User: The target is a bacterial DUF1840 domain-containing protein.

Target sequence: MLLTFHTPAYADITMFGDVAQTLIERMGHMPTVPGAIAAEDVPEALERLRRSIEEDHLRSVPEPRPDAEDDEGRVSLANRALPLIQLLQAAADAQAYVMWDR

Starting minibinder sequence: HRYRKIIKDLGKKIEKLEATGKPFEEIRDDQKKLLKDLKKVVDEGFPEDDNANSFIKVAKAALKEGDKENFHAGFKRNVIVLLEALDQ

Computed backbone of the complex, before any changes:
């Protein structure tokens, strides 16, 4: 299942729905589909997402790891978040809304 | 339910307006009236629904910029949000 993010300020970003909904939760928003964030709320959503990704890195360091699969998933989430972060940054700079749907 | 019929009627009206293919300048007043009606539904029946309120703002911003396509997209998505809220 795919989700697409839309804003007037940036090209559409399409990703797997599981990943998209996780990132929407990290933005501080309920992961309902369809959904939207008004222009005045985009900067906070961006900051929450960035903070959440940074906190995942901090939490991943101290534990011994018998298997590396969880760490690869965390790095993969951060890498998968990059296009959405770019979209949110462009939307924040343009004072534009963001919406998503299937 | 009372809101269900009103919301469905608004959805039909926006689809009919979209289907005309008319330029923004010819439909601006119609879009404004439909948005006012939809906003009244959200304010009276769904005042704490973050998505419904956000989609009102999306449609309002699109109207201000003359963005016909994003106005219709934001409006129709709000209709979906509201109908799903009633099904719960």
């Amino acid at each position: 299942m795919l989700l697409t993010f839309h804003t007037p300020a940036y090209a559409d970003i399409t990703m797997f729905g599981d990943v998209a909904q996780t990132l929407i939760e990290r933005m501080g928003h309920m992961p309902t589909v369809p959904g939207a964030i008004a222009a005045e709320d985009v900067p906070e959503a961006l900051e929450r997402l960035r903070r959440s990704i940074e906190e995942d890195h901090l939490r991943s360091v101290p534990e011994p790891r018998p298997d590396a699969e969880d760490d690869e998933g965390r790095v993969s989430l951060a890498n998968r978040a990059l296009p959405l972060i770019q979209l949110l940054q462009a939307a924040a700079d343009a004072q534009a809304y963001v919406m998503w749907d299937r | 339910h009372r809101y269900r019929k009103i919301i469905k009627d608004l959805g039909k009206k926006i689809e009919k307006l979209e289907a005309t293919g008319k330029p923004f300048e010819e439909i601006r007043d119609d879009q404004k009236k439909l948005l006012k009606d939809l906003k009244k539904v959200v304010d009276e029946g769904f005042p704490e629904d973050d998505n419904a309120n956000s989609f009102i703002k999306v449609a309002k911003a699109a109207l201000k910029e003359g963005d016909k396509e994003n106005f219709h997209a934001g409006f129709k998505r709000n209709v979906i949000v509201l109908l799903e809220a009633l099904d719960q």

All structures and binding effects discussed here are inferred by computation, not measured.

Were the binder to carry Arg77 to Tyr, how would it fare against the starting design, our first reference? Arg77, in helix 4, rests against target Pro34 and forms a salt bridge with target Asp101.

Advisor: Likely on par in predicted binding, so the reference is unchanged. Tyr77 touches target Pro34, Met99 and Asp101 and hydrogen bonds to the last. Binder Asn51 gains a hydrogen bond to the Pro34 backbone, while binder Ile80 loses contact with that proline. These gains may roughly offset the losses, including the salt bridge.

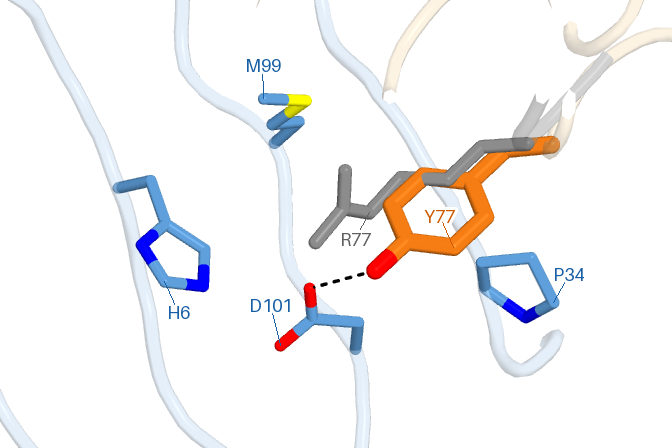
Arg77 to Tyr, with the old side chain in gray, the new one in orange, and target His6, Pro34, Met99 and Asp101 in blue. Each close-up shows one of several predicted models, with close polar atoms joined by dashes; some don't hold up in repeat predictions, and the text doesn't count them.

User: Suppose the same arginine, beside target Pro34 and Asp101, takes the replacement Arg77 to Lys. What happens to binding?

Advisor: Predicted binding decreases, and no reliable bound arrangement emerges. Lysine keeps the charge, so charge alone seems insufficient here. In this reference, a broad, flat group like that of arginine or tyrosine may fit better.

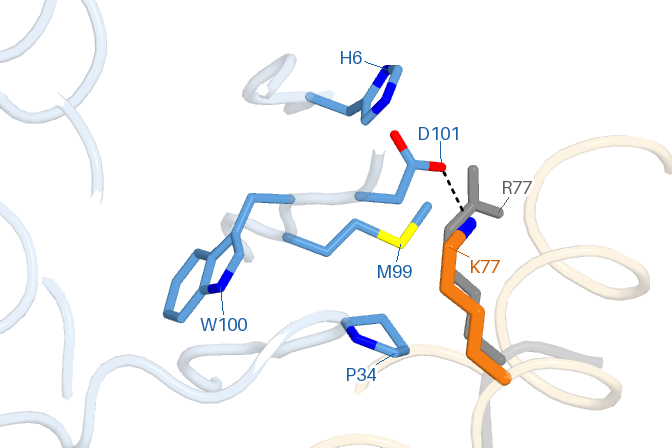
Arg77 to Lys, near target His6, Pro34, Met99, Trp100 and Asp101.

User: Binder Lys32, in helix 2, has no consistent contact with the target. Does the Lys32 to Gln variant show enhanced affinity over the reference?

Advisor: No, predicted affinity is greatly diminished, and the binder's placement becomes uncertain. Direct contacts don't explain this. The lost positive charge may matter to the binder's own fold or to its attraction toward a target that is acidic overall.

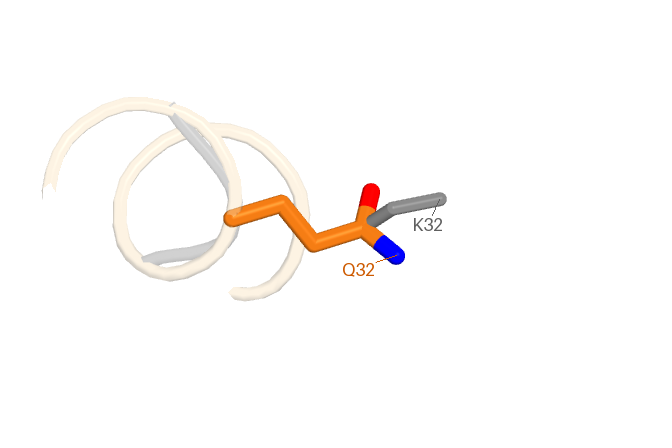
Lys32 to Gln, laid onto the reference pose, with no target residue close enough to draw.

User: Binder Glu84, in helix 4, only grazes target Val33. Statement: Glu84 to Arg would impair recognition of the target. True?

Advisor: True, recognition is predicted to be severely impaired, with no dependable model of the complex. Such a marginal contact says little about why. Target Arg102 lies nearby, so reversing the charge could turn an attraction into a repulsion.

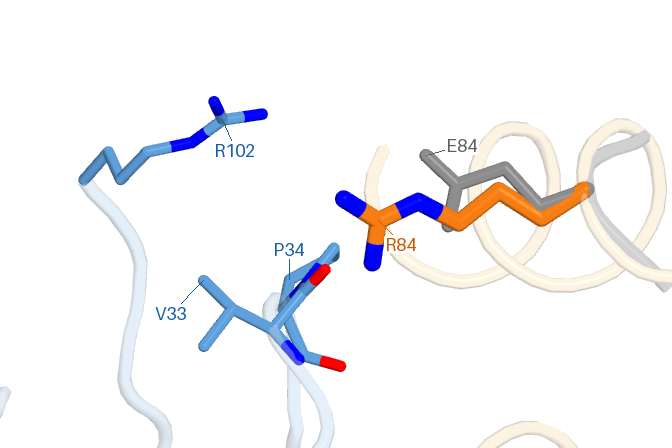
Glu84 to Arg, laid onto the reference pose beside target Val33, Pro34 and Arg102.

User: Binder Phe55, in helix 3, lies against target Pro34, Gly35, Ala36 and Met99. If the reference acquires Phe55 to Leu, which direction would binding move?

Advisor: Steeply downward, the predictions say, and the binder has no convincing position on the target. Leucine is still hydrophobic, but its smaller, branched side chain probably cannot cover this patch as a flat ring does. Glycine has no side chain, which lets a ring lie close to the backbone.

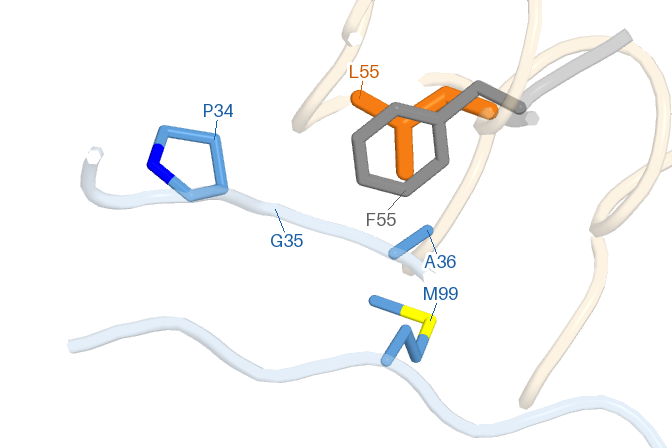
Phe55 to Leu, facing target Pro34, Gly35, Ala36 and Met99.

User: Were the binder to carry Arg77 to Leu, replacing the side chain that meets target Pro34 and pairs with Asp101, how would it fare?

Advisor: Likely worse than the reference in computed binding, with a complex too uncertain to read contacts from. Leucine offers Asp101 neither a salt bridge nor a hydrogen bond, and in this sequence its packing apparently doesn't compensate.

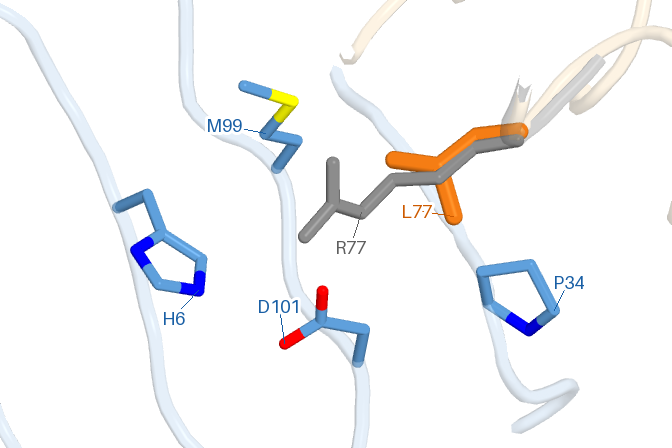
Arg77 to Leu, laid onto the reference pose near target His6, Pro34, Met99 and Asp101.

User: Binder Val81, in helix 4, also touches target Pro34. What happens to binding with Val81 to Leu?

Advisor: Binding is expected to decrease, and no trustworthy pose results. Several binder side chains already crowd around that proline, so leucine's extra length may be hard to accommodate.

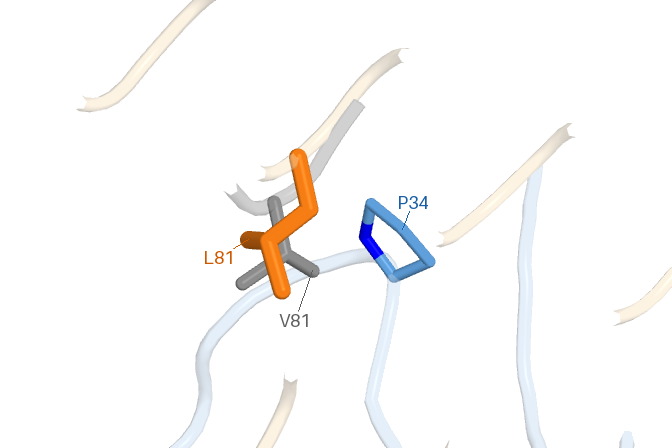
Val81 to Leu, next to target Pro34.

User: Does Lys33 to Ser enhance affinity? This binder lysine sits in helix 2 and makes no lasting target contact.

Advisor: No, modelled affinity falls sharply, and the docking is unresolved. As with Lys32, the interface offers no direct explanation. Serine removes a positive charge and favors helices less than lysine does, and either could contribute.

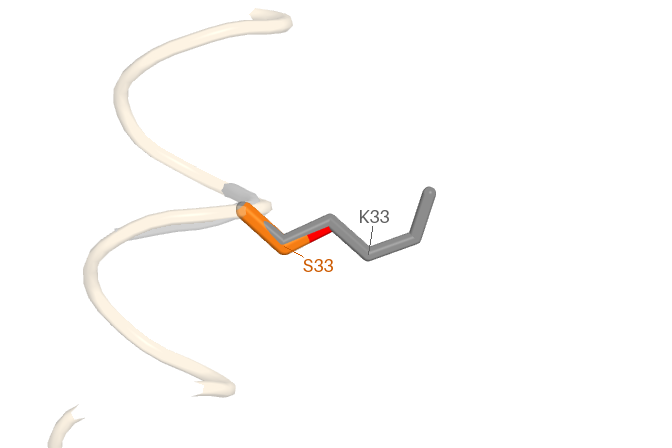
Lys33 to Ser, laid onto the reference pose, with no target residue within drawing range.

User: Binder Asn70, in helix 4, hydrogen bonds to target Tyr97. Is it true that Asn70 to Gln would impair recognition?

Advisor: True, predicted recognition suffers badly, and the complex cannot be modelled with confidence. Glutamine carries the same amide one carbon farther out, which suggests that this hydrogen bond depends on exact reach.

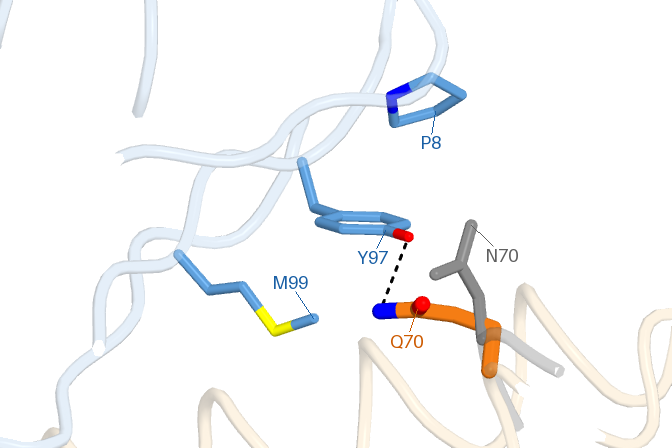
Asn70 to Gln, near target Pro8, Tyr97 and Met99.

User: Binder Ala73, in helix 4, just brushes target Met99. If the reference acquires Ala73 to Arg, which way would binding move?

Advisor: Upward, according to the predictions, and this variant becomes the reference. Arg73 lies against target His6 and Met99, so its long side chain probably fills space that alanine leaves empty. Elsewhere, binder Asn51 gains a hydrogen bond to the backbone of target Pro34, and binder Lys57 loses its packing against target Glu40.

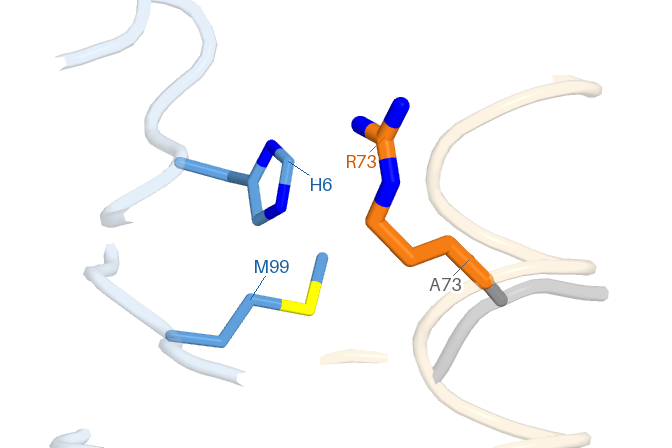
Ala73 to Arg, beside target His6 and Met99.

User: Binder Asn51, in helix 3, now hydrogen bonds to target Thr32 and the backbone of Pro34 and Ala36. How would Asn51 to Leu fare against the new reference?

Advisor: Likely far worse in predicted binding, with no well-defined bound position. Leucine is similar in size, but its side chain cannot form hydrogen bonds. It would presumably cover the target's polar groups while leaving them without partners.

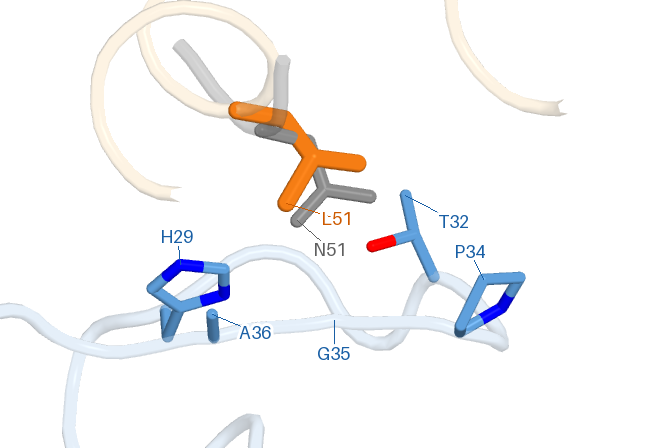
Asn51 to Leu, among target His29, Thr32, Pro34, Gly35 and Ala36.

User: Suppose Phe55 to Gln replaces the binder ring that covers target Pro34, Gly35, Ala36 and Met99. What happens to binding?

Advisor: Computed binding decreases greatly, and the pose is unreliable. A polar amide is a poor match for this largely nonpolar patch. Together with the leucine result, this suggests the site needs both the breadth and the hydrophobicity of the ring.

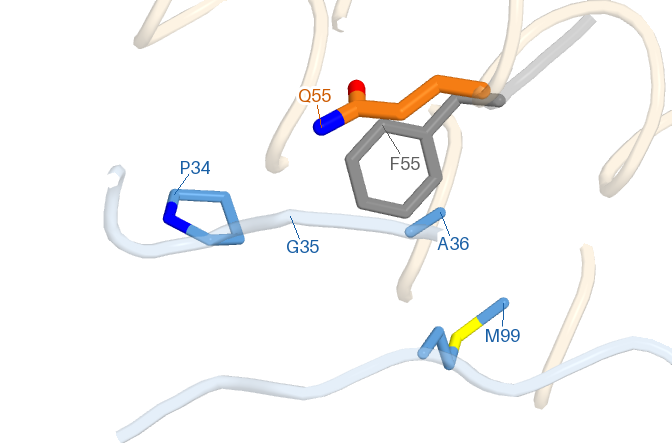
Phe55 to Gln, opposite target Pro34, Gly35, Ala36 and Met99.

User: Binder Ala62, in helix 3, makes only glancing contact with target Tyr97. Does Ala62 to Met show enhanced affinity?

Advisor: No, expected affinity is much diminished, and no clear binding mode appears. A light contact need not mean there is spare room. Methionine may crowd Tyr97 or disturb the packing between the binder's own helices.

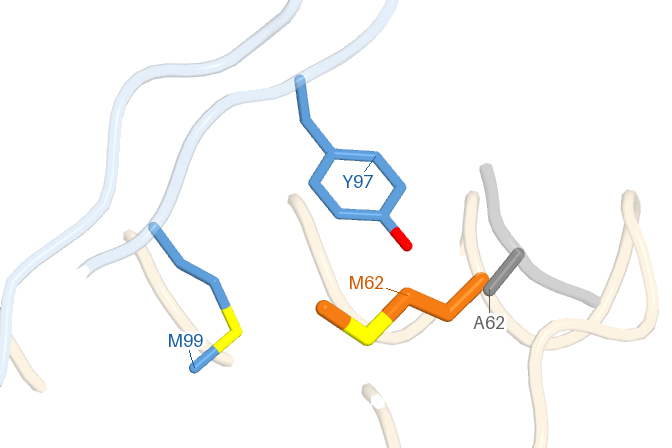
Ala62 to Met, near target Tyr97 and Met99.

User: Binder Asp50, in helix 3, has no persistent target contact. Statement: Asp50 to Lys would impair recognition. True?

Advisor: Not true; recognition is predicted to improve greatly, and the reference now carries Lys50 along with Arg73. Lys50 has no persistent target contact either, so contacts don't account for the gain. Swapping negative for positive next to binder Asn51 may make this region more attractive to the acidic target at a distance.

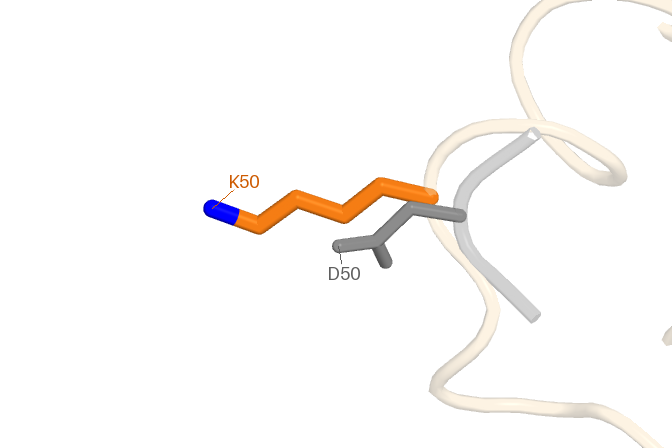
Asp50 to Lys, with no target residue near enough to be shown.

User: In this reference, binder Arg77 still touches target Pro34 and forms its salt bridge with Asp101. If it now acquires Arg77 to Leu, which direction would binding move?

Advisor: Upward in the predictions, so Leu77 joins the reference. It sits against target Pro34 and Asp101 without a salt bridge. The same replacement is unfavorable in the starting design, so its value depends on the rest of the binder. With Lys50 and Arg73 supplying positive charge, Arg77 may be dispensable, and leucine may relieve repulsion with Arg73 one helical turn away. No variant separates the roles of those two residues in this reversal.

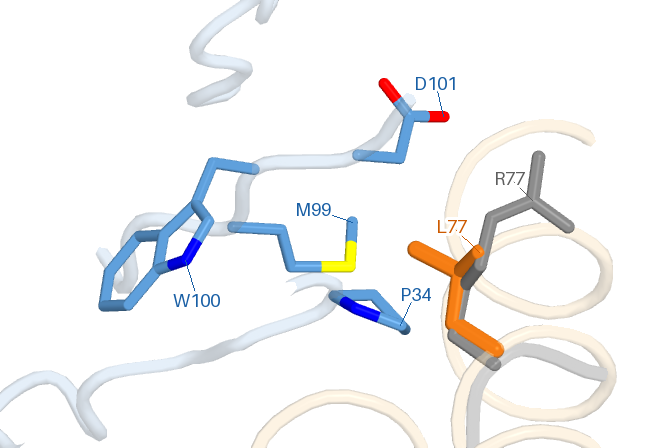
Arg77 to Leu, beside target Pro34, Met99, Trp100 and Asp101.

User: Binder Arg73 rests on target His6 and Met99. Were the binder to carry Arg73 to Pro, how would it fare?

Advisor: Likely far worse than the reference in modelled binding, without a credible docked structure. Proline lacks arginine's reach and charge, and it cannot donate the backbone hydrogen bond a helix needs, so it probably distorts helix 4 as well.

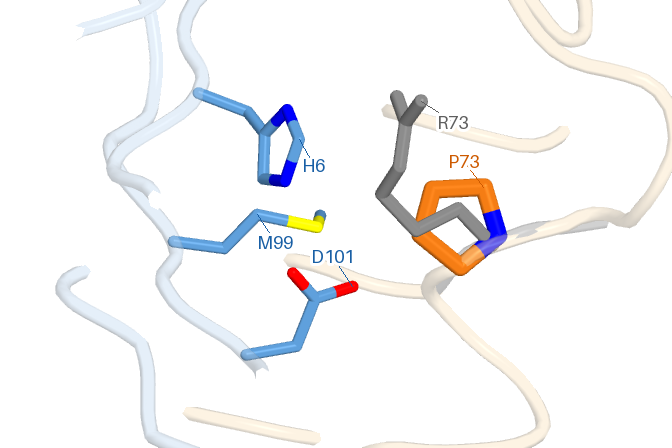
Arg73 to Pro, near target His6, Met99 and Asp101.

User: Binder Ser54, in helix 3, is tucked against target Ala36. What happens to binding with Ser54 to Lys?

Advisor: Predicted binding drops steeply. The binder shifts on the target, and Lys54 finds no stable partner. Binder Asn51 loses its hydrogen bonds to target Thr32 and the Ala36 backbone, and binder Lys57 comes away from target Ala38. Lysine is probably too large for a spot where the helix approaches the target so closely.

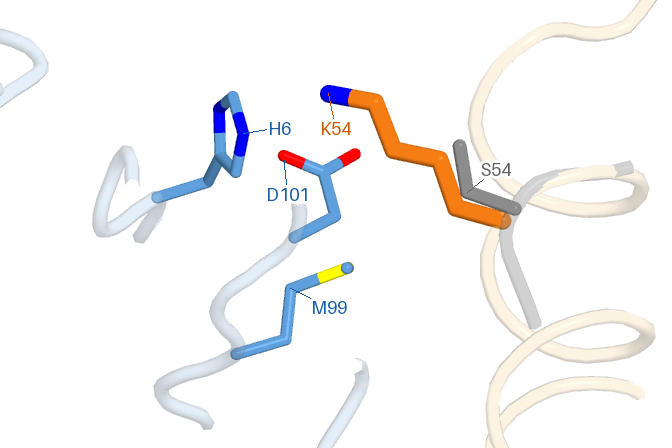
Ser54 to Lys, with the old binder laid onto the new pose near target His6, Met99 and Asp101.

User: Binder Lys60, in helix 3, makes no regular contact with the target. Does Lys60 to Glu show enhanced affinity over the reference?

Advisor: No, predicted affinity is comparable, and the reference keeps Lys60. Glu60 doesn't engage the target either. That a charge reversal is tolerated here suggests that the location of a charge matters more than the binder's total.

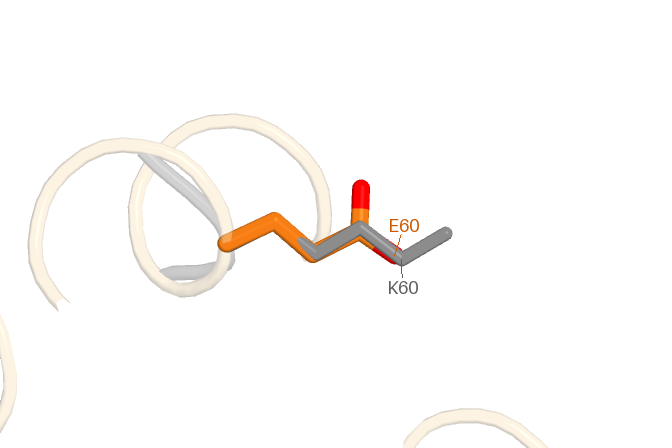
Lys60 to Glu, with no target residue close enough to appear.

User: Which design ranks best overall?

Advisor: The one combining Asp50 to Lys, Ala73 to Arg and Arg77 to Leu. It is predicted to bind far better than the start, and its interface is modelled with confidence.

Final sequence: HRYRKIIKDLGKKIEKLEATGKPFEEIRDDQKKLLKDLKKVVDEGFPEDKNANSFIKVAKAALKEGDKENFHRGFKLNVIVLLEALDQ

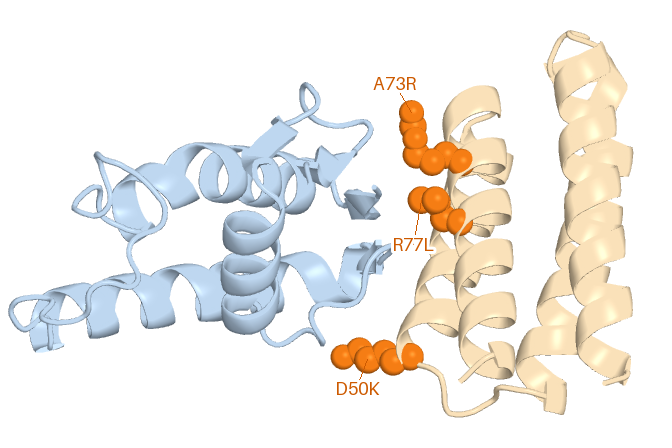
The whole final complex, with the target in pale blue, the binder in pale orange, and binder Lys50, Arg73 and Leu77 as orange spheres.

User: What does this target want from a binder?

Advisor: The predictions favor a close fit of helices 3 and 4 over target Pro34 through Ala36, Tyr97 and Met99. On binder helix 3, that means an aromatic ring at 55, a hydrogen-bonding asparagine at 51 and small side chains at 54 and 62. Binder Lys57 pairs with target Glu40, and binder Val58 and Ala61 meet target Tyr97, though no variant tests these three.

On helix 4, they favor the short amide of Asn70, the long reach of Arg73 toward target His6 and Met99, and compact Val81 alongside Ile80 at target Pro34. Position 77 depends on context: arginine or tyrosine suits the starting sequence, while leucine outranks arginine once Lys50 and Arg73 are present. Away from direct contact, lysines are favored at binder positions 32, 33 and 50.

The changes predicted to weaken binding, and so to avoid, are added bulk at 54, 62 or 81, a longer amide at 70, a nonpolar side chain at 51, loss of the ring at 55, proline at 73 and arginine at 84.